The surface we are looking at belongs to a polyketide cyclase from Actinomycetes. It combines a largely hydrophobic helical stretch with neighbouring strands and polar loops, and a 91-residue minibinder was modelled across it. Every structure and binding effect here came from calculation, with nothing measured.

Here is the target: MPTVRRTVTTTAPPTRVLPYLLDFENAVEWDAGTVTCELLSGDGSPGTVWHNVSKFAGRTVDLDYTLESVADHGFVIVGRNETTTSRDTITVSPDGAGSSVDYTAEFSFTGLGRWLWPVAMPLLSKLGNDTARTLKSALDRL

And here is the starting binder: DFDFDFDFDFDFDDGEFLSADEIDAIFDLAREYAEEMYRDYGISDEEYNLLSAVIDEVRERAKANAGDVELSPSGFDAAMQIAVDIARRLQ

In silico complex, binder last:
């Protein structure tokens, strides 16, 4: 299972960071591939679904993100389309007056995606670095 | 079930978007993985040819949009779906 893990530090305190990330429509601000991300159903508790339109190389793809679980210091959200599932685990910890955010994305594939993954494997390092950069930028503005 | 702990660290130019040269470097590496699968893991000639053709088409689409390609978790999911759509057309 391909996995990307990054840690981002920010000046924003956990009490601002965690609610910001849990409001997953905000992904348009920190997830560079997201064109739109809009609440589809739910009230922000586990089971809440956002409909996400993402882009790559001039083309857009729809996927749904479902909030799987919420804990005191983080959450798990699952993005799914026809061929790919990403399980994103976010953990927010104090770091002085600010926060340390651990972001882990685990990918699994079905159908043709199970053997096409070499197409995307070299992108994972760039993905981690780009996500860390855009996430830090958004969090530092809180 | 393979459990990759990918600590891939390429020194691309900093920037929000990929250049055509960076895209070529990324997809050259994708082809190296496809060649490894063919050589070492025994995928068929037909599977390798399809995978190679998909890699080439995704590379060309990305280069056509150079300066507008940015990666993220949702962007990775989009790239995989695009690759599957291409594979379906080429079969």
């Amino acid at each position: 299972m391909p996995t990307v893990r990054r840690t981002v530090t920010t000046t924003a305190p956990p009490t601002r960071v965690l609610p910001y990330l849990l409001d997953f429509e905000n992904a348009v601000e920190w997830d560079a591939g997201t064109v739109t991300c809009e609440l589809l159903s739910g009230d922000g508790s586990p089971g809440t679904v956002w409909h996400n339109v993402s882009k790559f190389a001039g083309r857009t793809v729809d996927l749904d993100y479902t909030l799987e679980s919420v804990a005191d210091h983080g959450f798990v959200i699952v993005g799914r389309n026809e061929t790919t599932t990403s399980r994103d685990t976010i953990t927010v910890s104090p770091d002085g007056a600010g926060s340390s955010v651990d972001y882990t994305a685990e990918f699994s594939f079905t159908g043709l995606g199970r053997w096409l993954w070499p197409v995307a494997m070299p992108l994972l390092s760039k993905l981690g670095n780009d996500t860390a950069r855009t996430l830090k930028s958004a969090l530092d503005r809180l | 079930d393979f459990d990759f702990d990918f600590d891939f660290d390429f020194d691309f130019d900093d920037g929000e978007f990929l250049s055509a040269d960076e895209i070529d470097a990324i997809f050259d590496l994708a082809r190296e993985y496809a060649e490894e699968m063919y050589r070492d893991y025994g995928i068929s000639d037909e599977e390798y040819n399809l995978l190679s053709a998909v890699i080439d088409e995704v590379r060309e689409r990305a280069k056509a949009n150079a300066g507008d390609v940015e990666l993220s978790p949702s962007g990775f999911d989009a790239a995989m779906q695009i690759a599957v759509d291409i594979a379906r057309r080429l079969q």

Each step modified the parent, the best design so far, and was compared with it. I will refer to binder residues by position, so a letter with a number, such as F56, always means a target residue.

We began with F to V at position 10, Q to S at 81 and R to H at 88. The phenylalanine lay against S125, the glutamine touched V61 and hydrogen-bonded to E82 and T83, and the arginine paired with E82. For predicted binding, this set was detrimental. No reliable pose emerged, perhaps because shorter side chains could not reach E82.

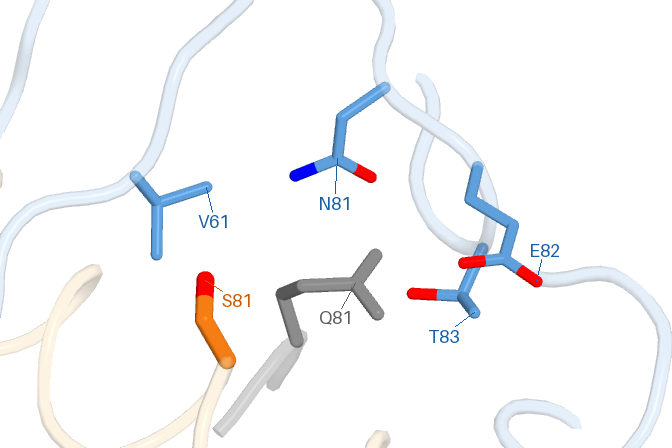
Q to S at position 81, overlaid on the parent's pose near V61, E82 and T83, with the old side chain gray, the new one orange and the target blue. The close-ups each come from a single predicted structure, whose polar contacts are dashed; only those that persist from model to model count as bonds in the text.

Next came E to F at position 47, which touched W115, and L to N at 71, a loop position nestled among F56, L123, K126 and L127. The computed consequence was weakened binding. The binder could not be placed with confidence, and a polar amide plausibly suited those greasy surroundings poorly.

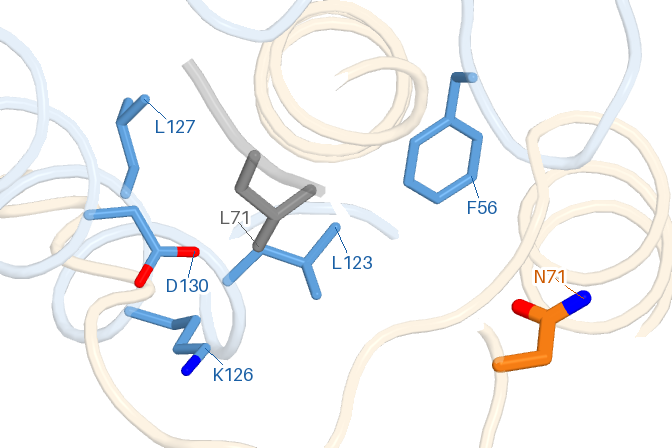
L to N at position 71, overlaid on the parent's pose near F56, L123 and L127.

The binder was then modified through M to A at position 37, E to T at 47, V to L at 58 and A to V at 87. The first three met P118, W115 and V119 respectively, while the alanine grazed L112 and L116. Predicted affinity fell. With the pose uncertain, no single replacement could be blamed.

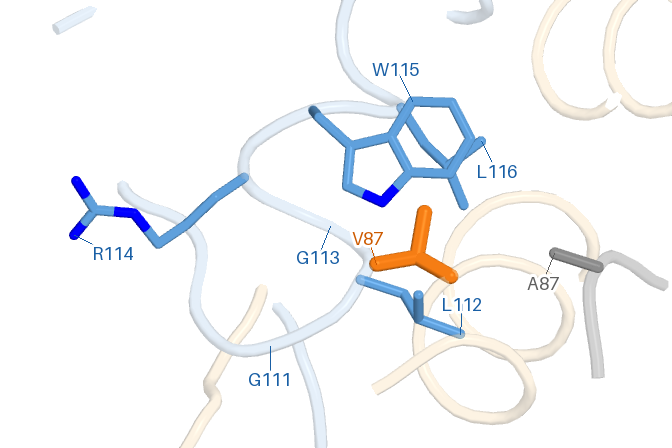
A to V at position 87, overlaid on the parent's pose near L112 and L116.

Another step combined M to F at position 37, E to M at 47, L to Y at 71 and D to Y at 77. That aspartate, in the binder's third helix, touched L63 and T84 and hydrogen-bonded to N81 and S86. Given these replacements, the model expected diminished binding. It found no convincing pose; the added rings may have been too bulky.

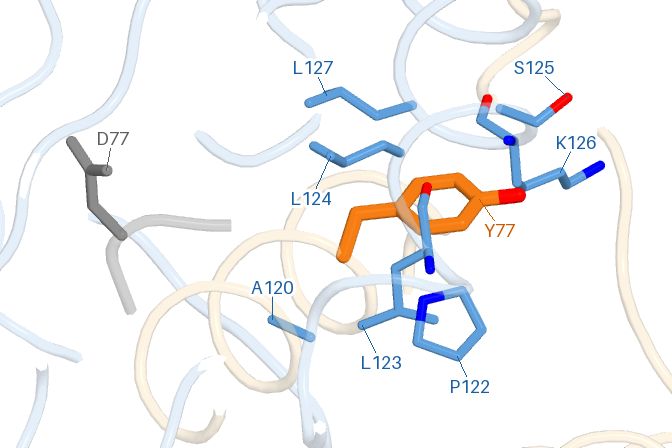
D to Y at position 77, overlaid on the parent's pose, with target residues A120, L123 and L124.

Then came M to F at position 37 and L to F at 71, with A to G at 79, where the alanine rested on F56. Probably, these left the binder holding less tightly, as predicted without a dependable pose. Glycine could have loosened the helix, or position 71 may have lacked room for a ring.

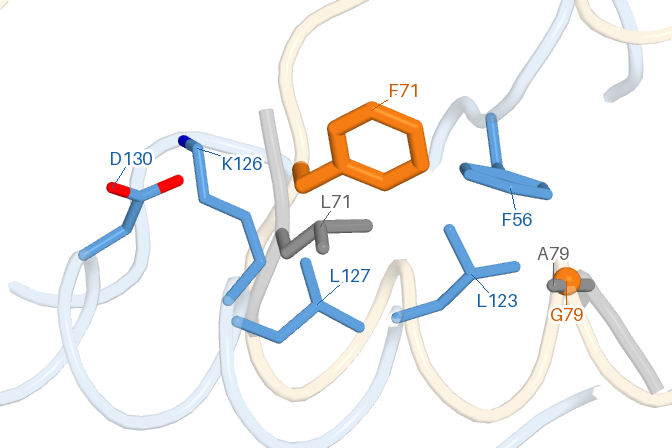
L to F at position 71 and A to G at 79, with F56, L123 and L127.

We moved to E to D at position 16, V to M at 69, D to G at 77 and A to V at 87. The glutamate brushed R133, and the valine at 69 lay on F56 and A57. For modelled binding, the combination was detrimental. The pose was again unresolved, and glycine would have left nothing at 77 to fill the space beside L63.

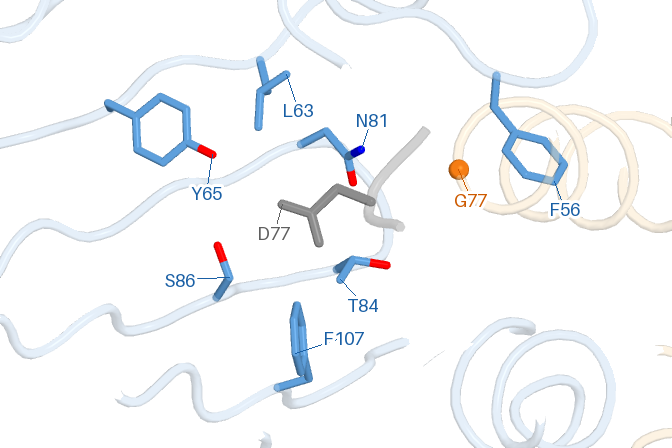
D to G at position 77, overlaid on the parent's pose near L63, T84 and S86.

The following step made D to L at position 68, M to Y at 80 and A to L at 83. The aspartate paired with K55, the methionine sat among F109, G113, L116, W117 and A120, and the alanine met V119. The predicted consequence was weakened binding, with no trustworthy pose. Losing the salt bridge or crowding the helix face could explain it.

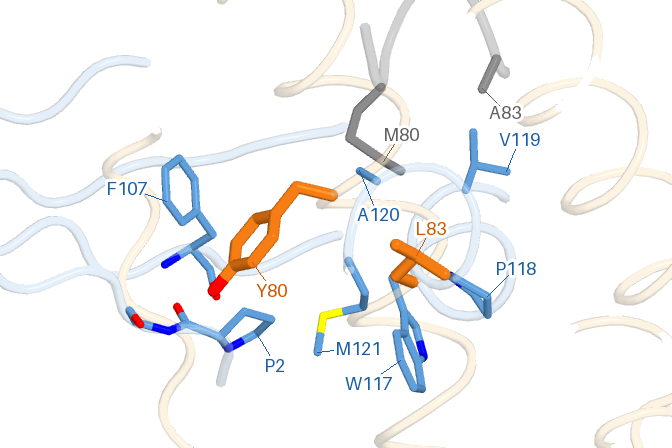
M to Y at position 80 and A to L at 83, overlaid on the parent's pose, with W117, V119 and A120.

The binder was next modified through G to D at position 15, A to S at 34 and D to M at 77. The first two only skimmed R133 and P118, while the aspartate sat by L63, T84 and S86. Computed affinity rose sharply, and this design became the parent. Methionine kept the backbone hydrogen bond to N81, still touched those neighbours, and also reached G79, R80, T85 and F107. The other replacements stayed peripheral, so I suspect a long, flexible, nonpolar chain filled this pocket better, although it was not tested alone.

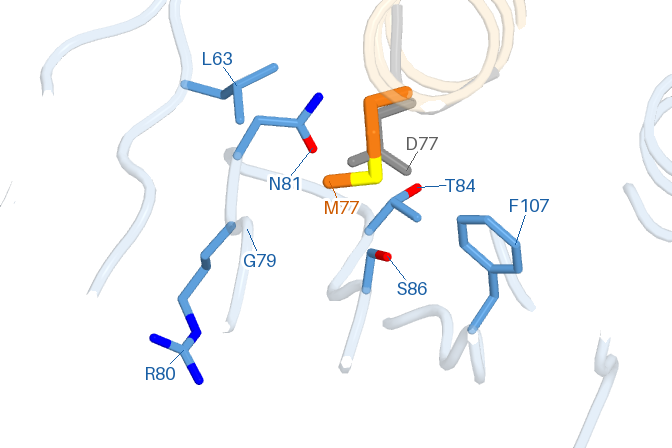
D to M at position 77, among L63, G79, R80, T84, S86 and F107.

Then we had E to F at position 70, which touched A32, and S to T at 74, which hydrogen-bonded to D31, T34 and S54. Given this pair, the model expected improved binding, and both were carried forward. The ring covered A32 and G33, while threonine bonded to D31 and Y65. Either the added packing or the rearranged hydrogen bonds might have helped.

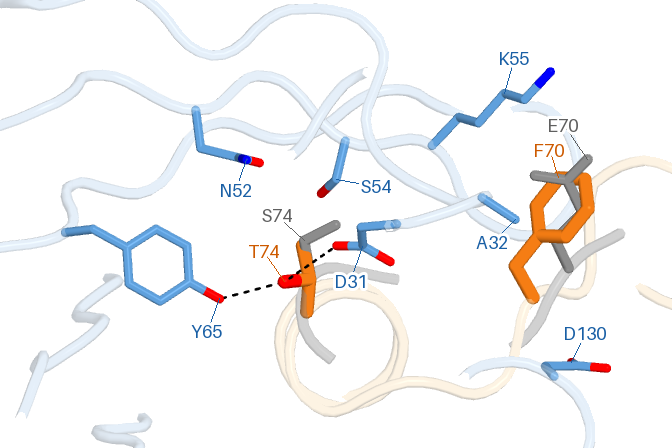
S to T at position 74 and E to F at 70, near D31, A32 and Y65.

Next were M to F at position 80, lying against F109, G113, W117 and A120, and R to K at 88, paired with E82. Probably, by this prediction, they left the binder holding far less tightly. Lysine preserved the salt bridge, whereas phenylalanine exchanged W117 for L116. Recalling the earlier tyrosine, I would infer that a rigid ring fitted position 80 poorly.

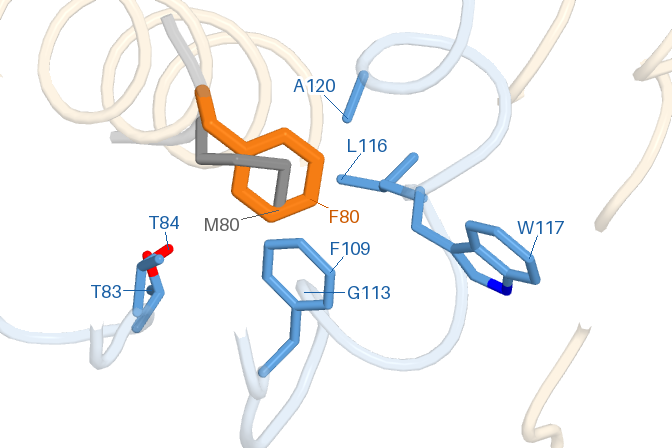
M to F at position 80, beside F109, L116, W117 and A120.

Another step brought F to Y at position 27, A to P at 30, P to L at 73 and F to Y at 76. The first two touched L123 and V119. The proline met Y103, A105, F107 and L127, and the ring at 76 sat among F107, F109, A120, M121 and L124. For predicted binding, this was strongly detrimental. Both tyrosines found backbone hydrogen bonds, but leucine lost A105, F107 and L127, and the new proline may have distorted the first helix.

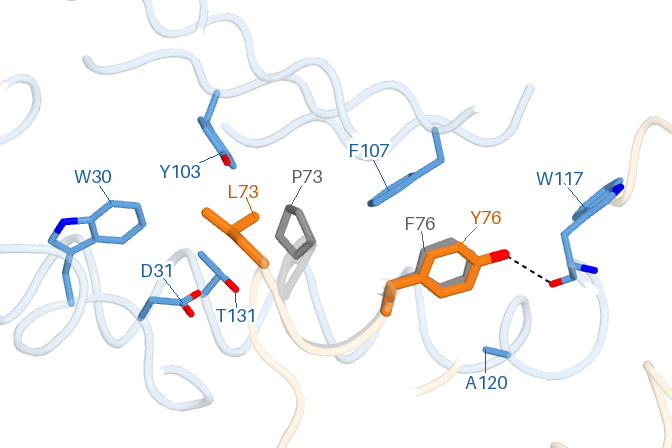
F to Y at position 76 and P to L at 73, with Y103, F107, W117 and T131.

We then took L to Y at position 29, on P122, and M to S at 77, in the pocket by L63 and F107. The computed consequence was greatly weakened binding. Tyrosine still touched P122, but serine retained only L63 and T84. That supported the idea that the pocket needed filling.

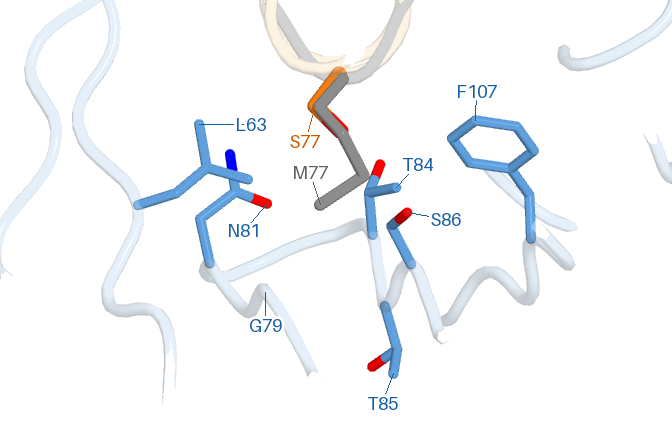
M to S at position 77, near L63, T84 and F107.

The binder was also modified through L to F at position 50, which touched W115, and S to V at 72, which hydrogen-bonded to D31. Modelled affinity fell steeply. The ring found no lasting contact, and valine merely leaned on D31 and A32. Putting a nonpolar group where that carboxylate had a hydroxyl partner was likely costly.

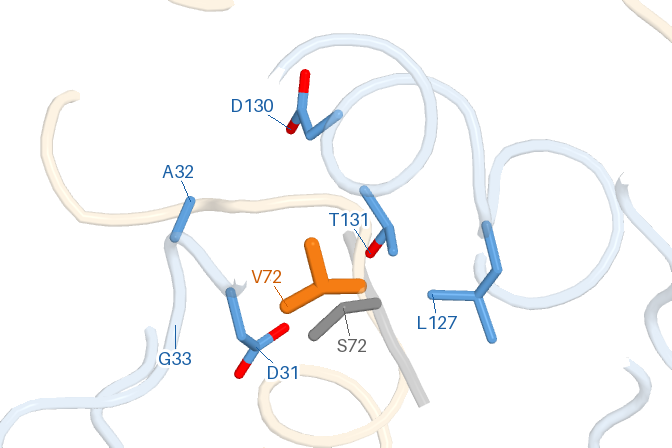
S to V at position 72, beside D31 and A32.

Then came F to W at position 27, L to P at 71 and F to Y at 76. The first two both touched L123, and the third lay against F107 and F109. Given these, the model expected greatly diminished binding and offered no credible pose. Proline may have bent the loop leading into the third helix, though the larger rings were suspects too.

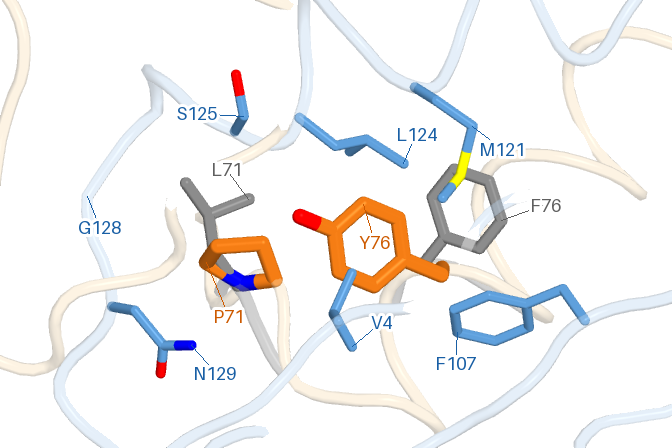
F to Y at position 76 and L to P at 71, with F107, M121 and L124.

Next we had M to V at position 37, on P118, and L to W at 51, against W115, L116 and V119. Probably, the pair left the modelled binder holding less tightly. Valine made no stable contact, and tryptophan lost L116. The branched valine may simply have been too short to reach the target's helix.

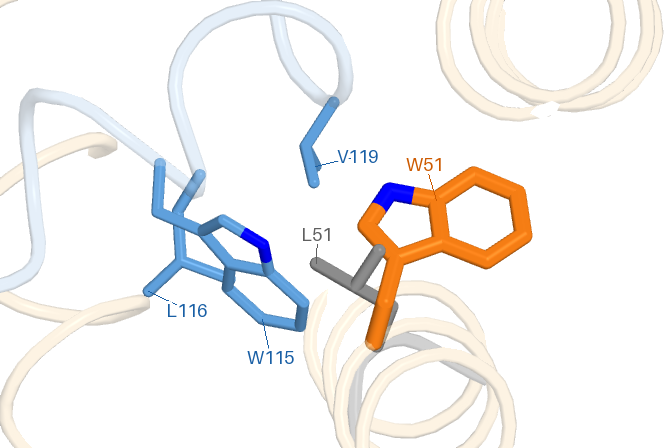
L to W at position 51, near W115, L116 and V119.

A further step joined L to R at position 29, E to F at 47, R to M at 61 and G to S at 75. These touched P122, touched W115, faced the like-charged R59 and grazed F56, respectively. For predicted binding, the set was strongly beneficial, and it became the parent. Positions 29 and 47 kept their partners, serine made only glancing contact, and methionine settled against A57 and R59. Relief of charge repulsion was a plausible reason, though not isolated. Notice that phenylalanine at 47 had earlier appeared in a losing design, so company apparently mattered.

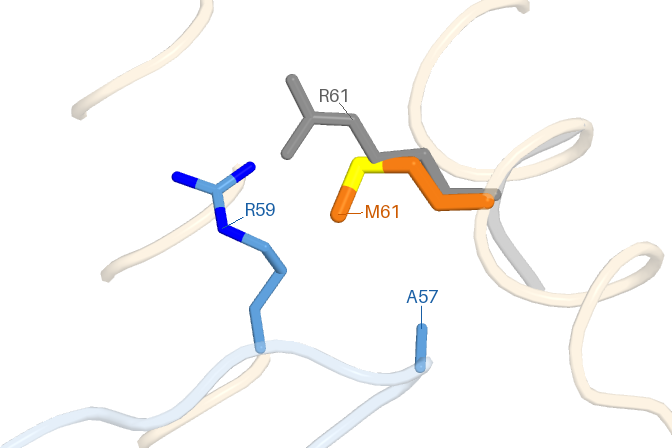
R to M at position 61, beside A57 and R59.

We continued with I to T at position 26, Y to M at 41, P to D at 73 and F to L at 76. The isoleucine touched P122, L123 and K126, the tyrosine W117, and the other two flanked F107. The predicted consequence was much weaker binding. Threonine kept only L123, methionine shifted to W115, and leucine lost F109, A120, L123 and L124. Aspartate paired with R6 but approached D31 and D88, so repulsion probably compounded the lost packing.

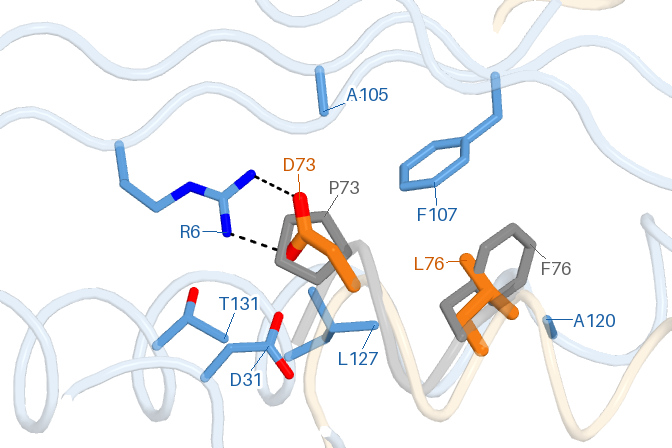
P to D at position 73 and F to L at 76, with R6, D31, F107 and L127.

The binder was then modified through F to N at position 8, E to S at 16, F to W at 76 and A to P at 83. Positions 8 and 83 touched the target only lightly, the glutamate paired with R6, and the ring at 76 lay between F107 and L124. Computed affinity fell sharply. Asparagine lost contact, serine gave up the salt bridge, and tryptophan reached V4 while losing F109, A120 and L123. Proline met V119 but may have kinked the third helix.

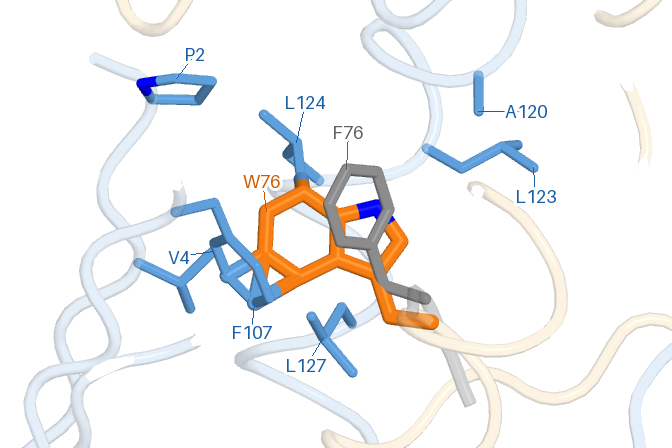
F to W at position 76, among V4, F107, L124 and L127.

The best design overall was therefore the one that introduced methionine at 61. It also carried the replacements from the two earlier winning steps, and was predicted to bind far better than the start, with a confident interface.

Its sequence was: DFDFDFDFDFDFDDDEFLSADEIDAIFDRAREYSEEMYRDYGISDEFYNLLSAVIDEVREMAKANAGDVFLSPTSFMAAMQIAVDIARRLQ

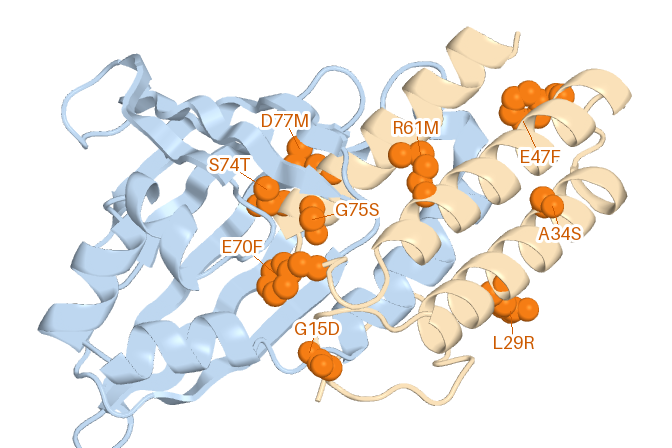
The final complex, with the target pale blue, the binder pale orange and side chains differing from the start as orange spheres.

So what did this target want? Remembering that replacements always came in groups, the predictions favored an interface carried by the binder's third helix and the loop before it. That meant leucine at 71 against L123 and L127, proline at 73 by Y103, phenylalanine at 76 against F107 and F109, and flexible methionines at 77 and 80. They favored small hydroxyl side chains at 72 and 74 for D31, with phenylalanine at 70 over A32 and G33. Around the edges, they favored methionine at 37 on P118, an uncharged chain at 61 beside R59, and polar partners for E82 at 81 and 88.

They argued against rings at 71, 77 or 80, small residues at 77, and both larger and smaller substitutes at 76. Negative charge at 73 and new prolines within helices also appeared only in designs predicted to bind less well.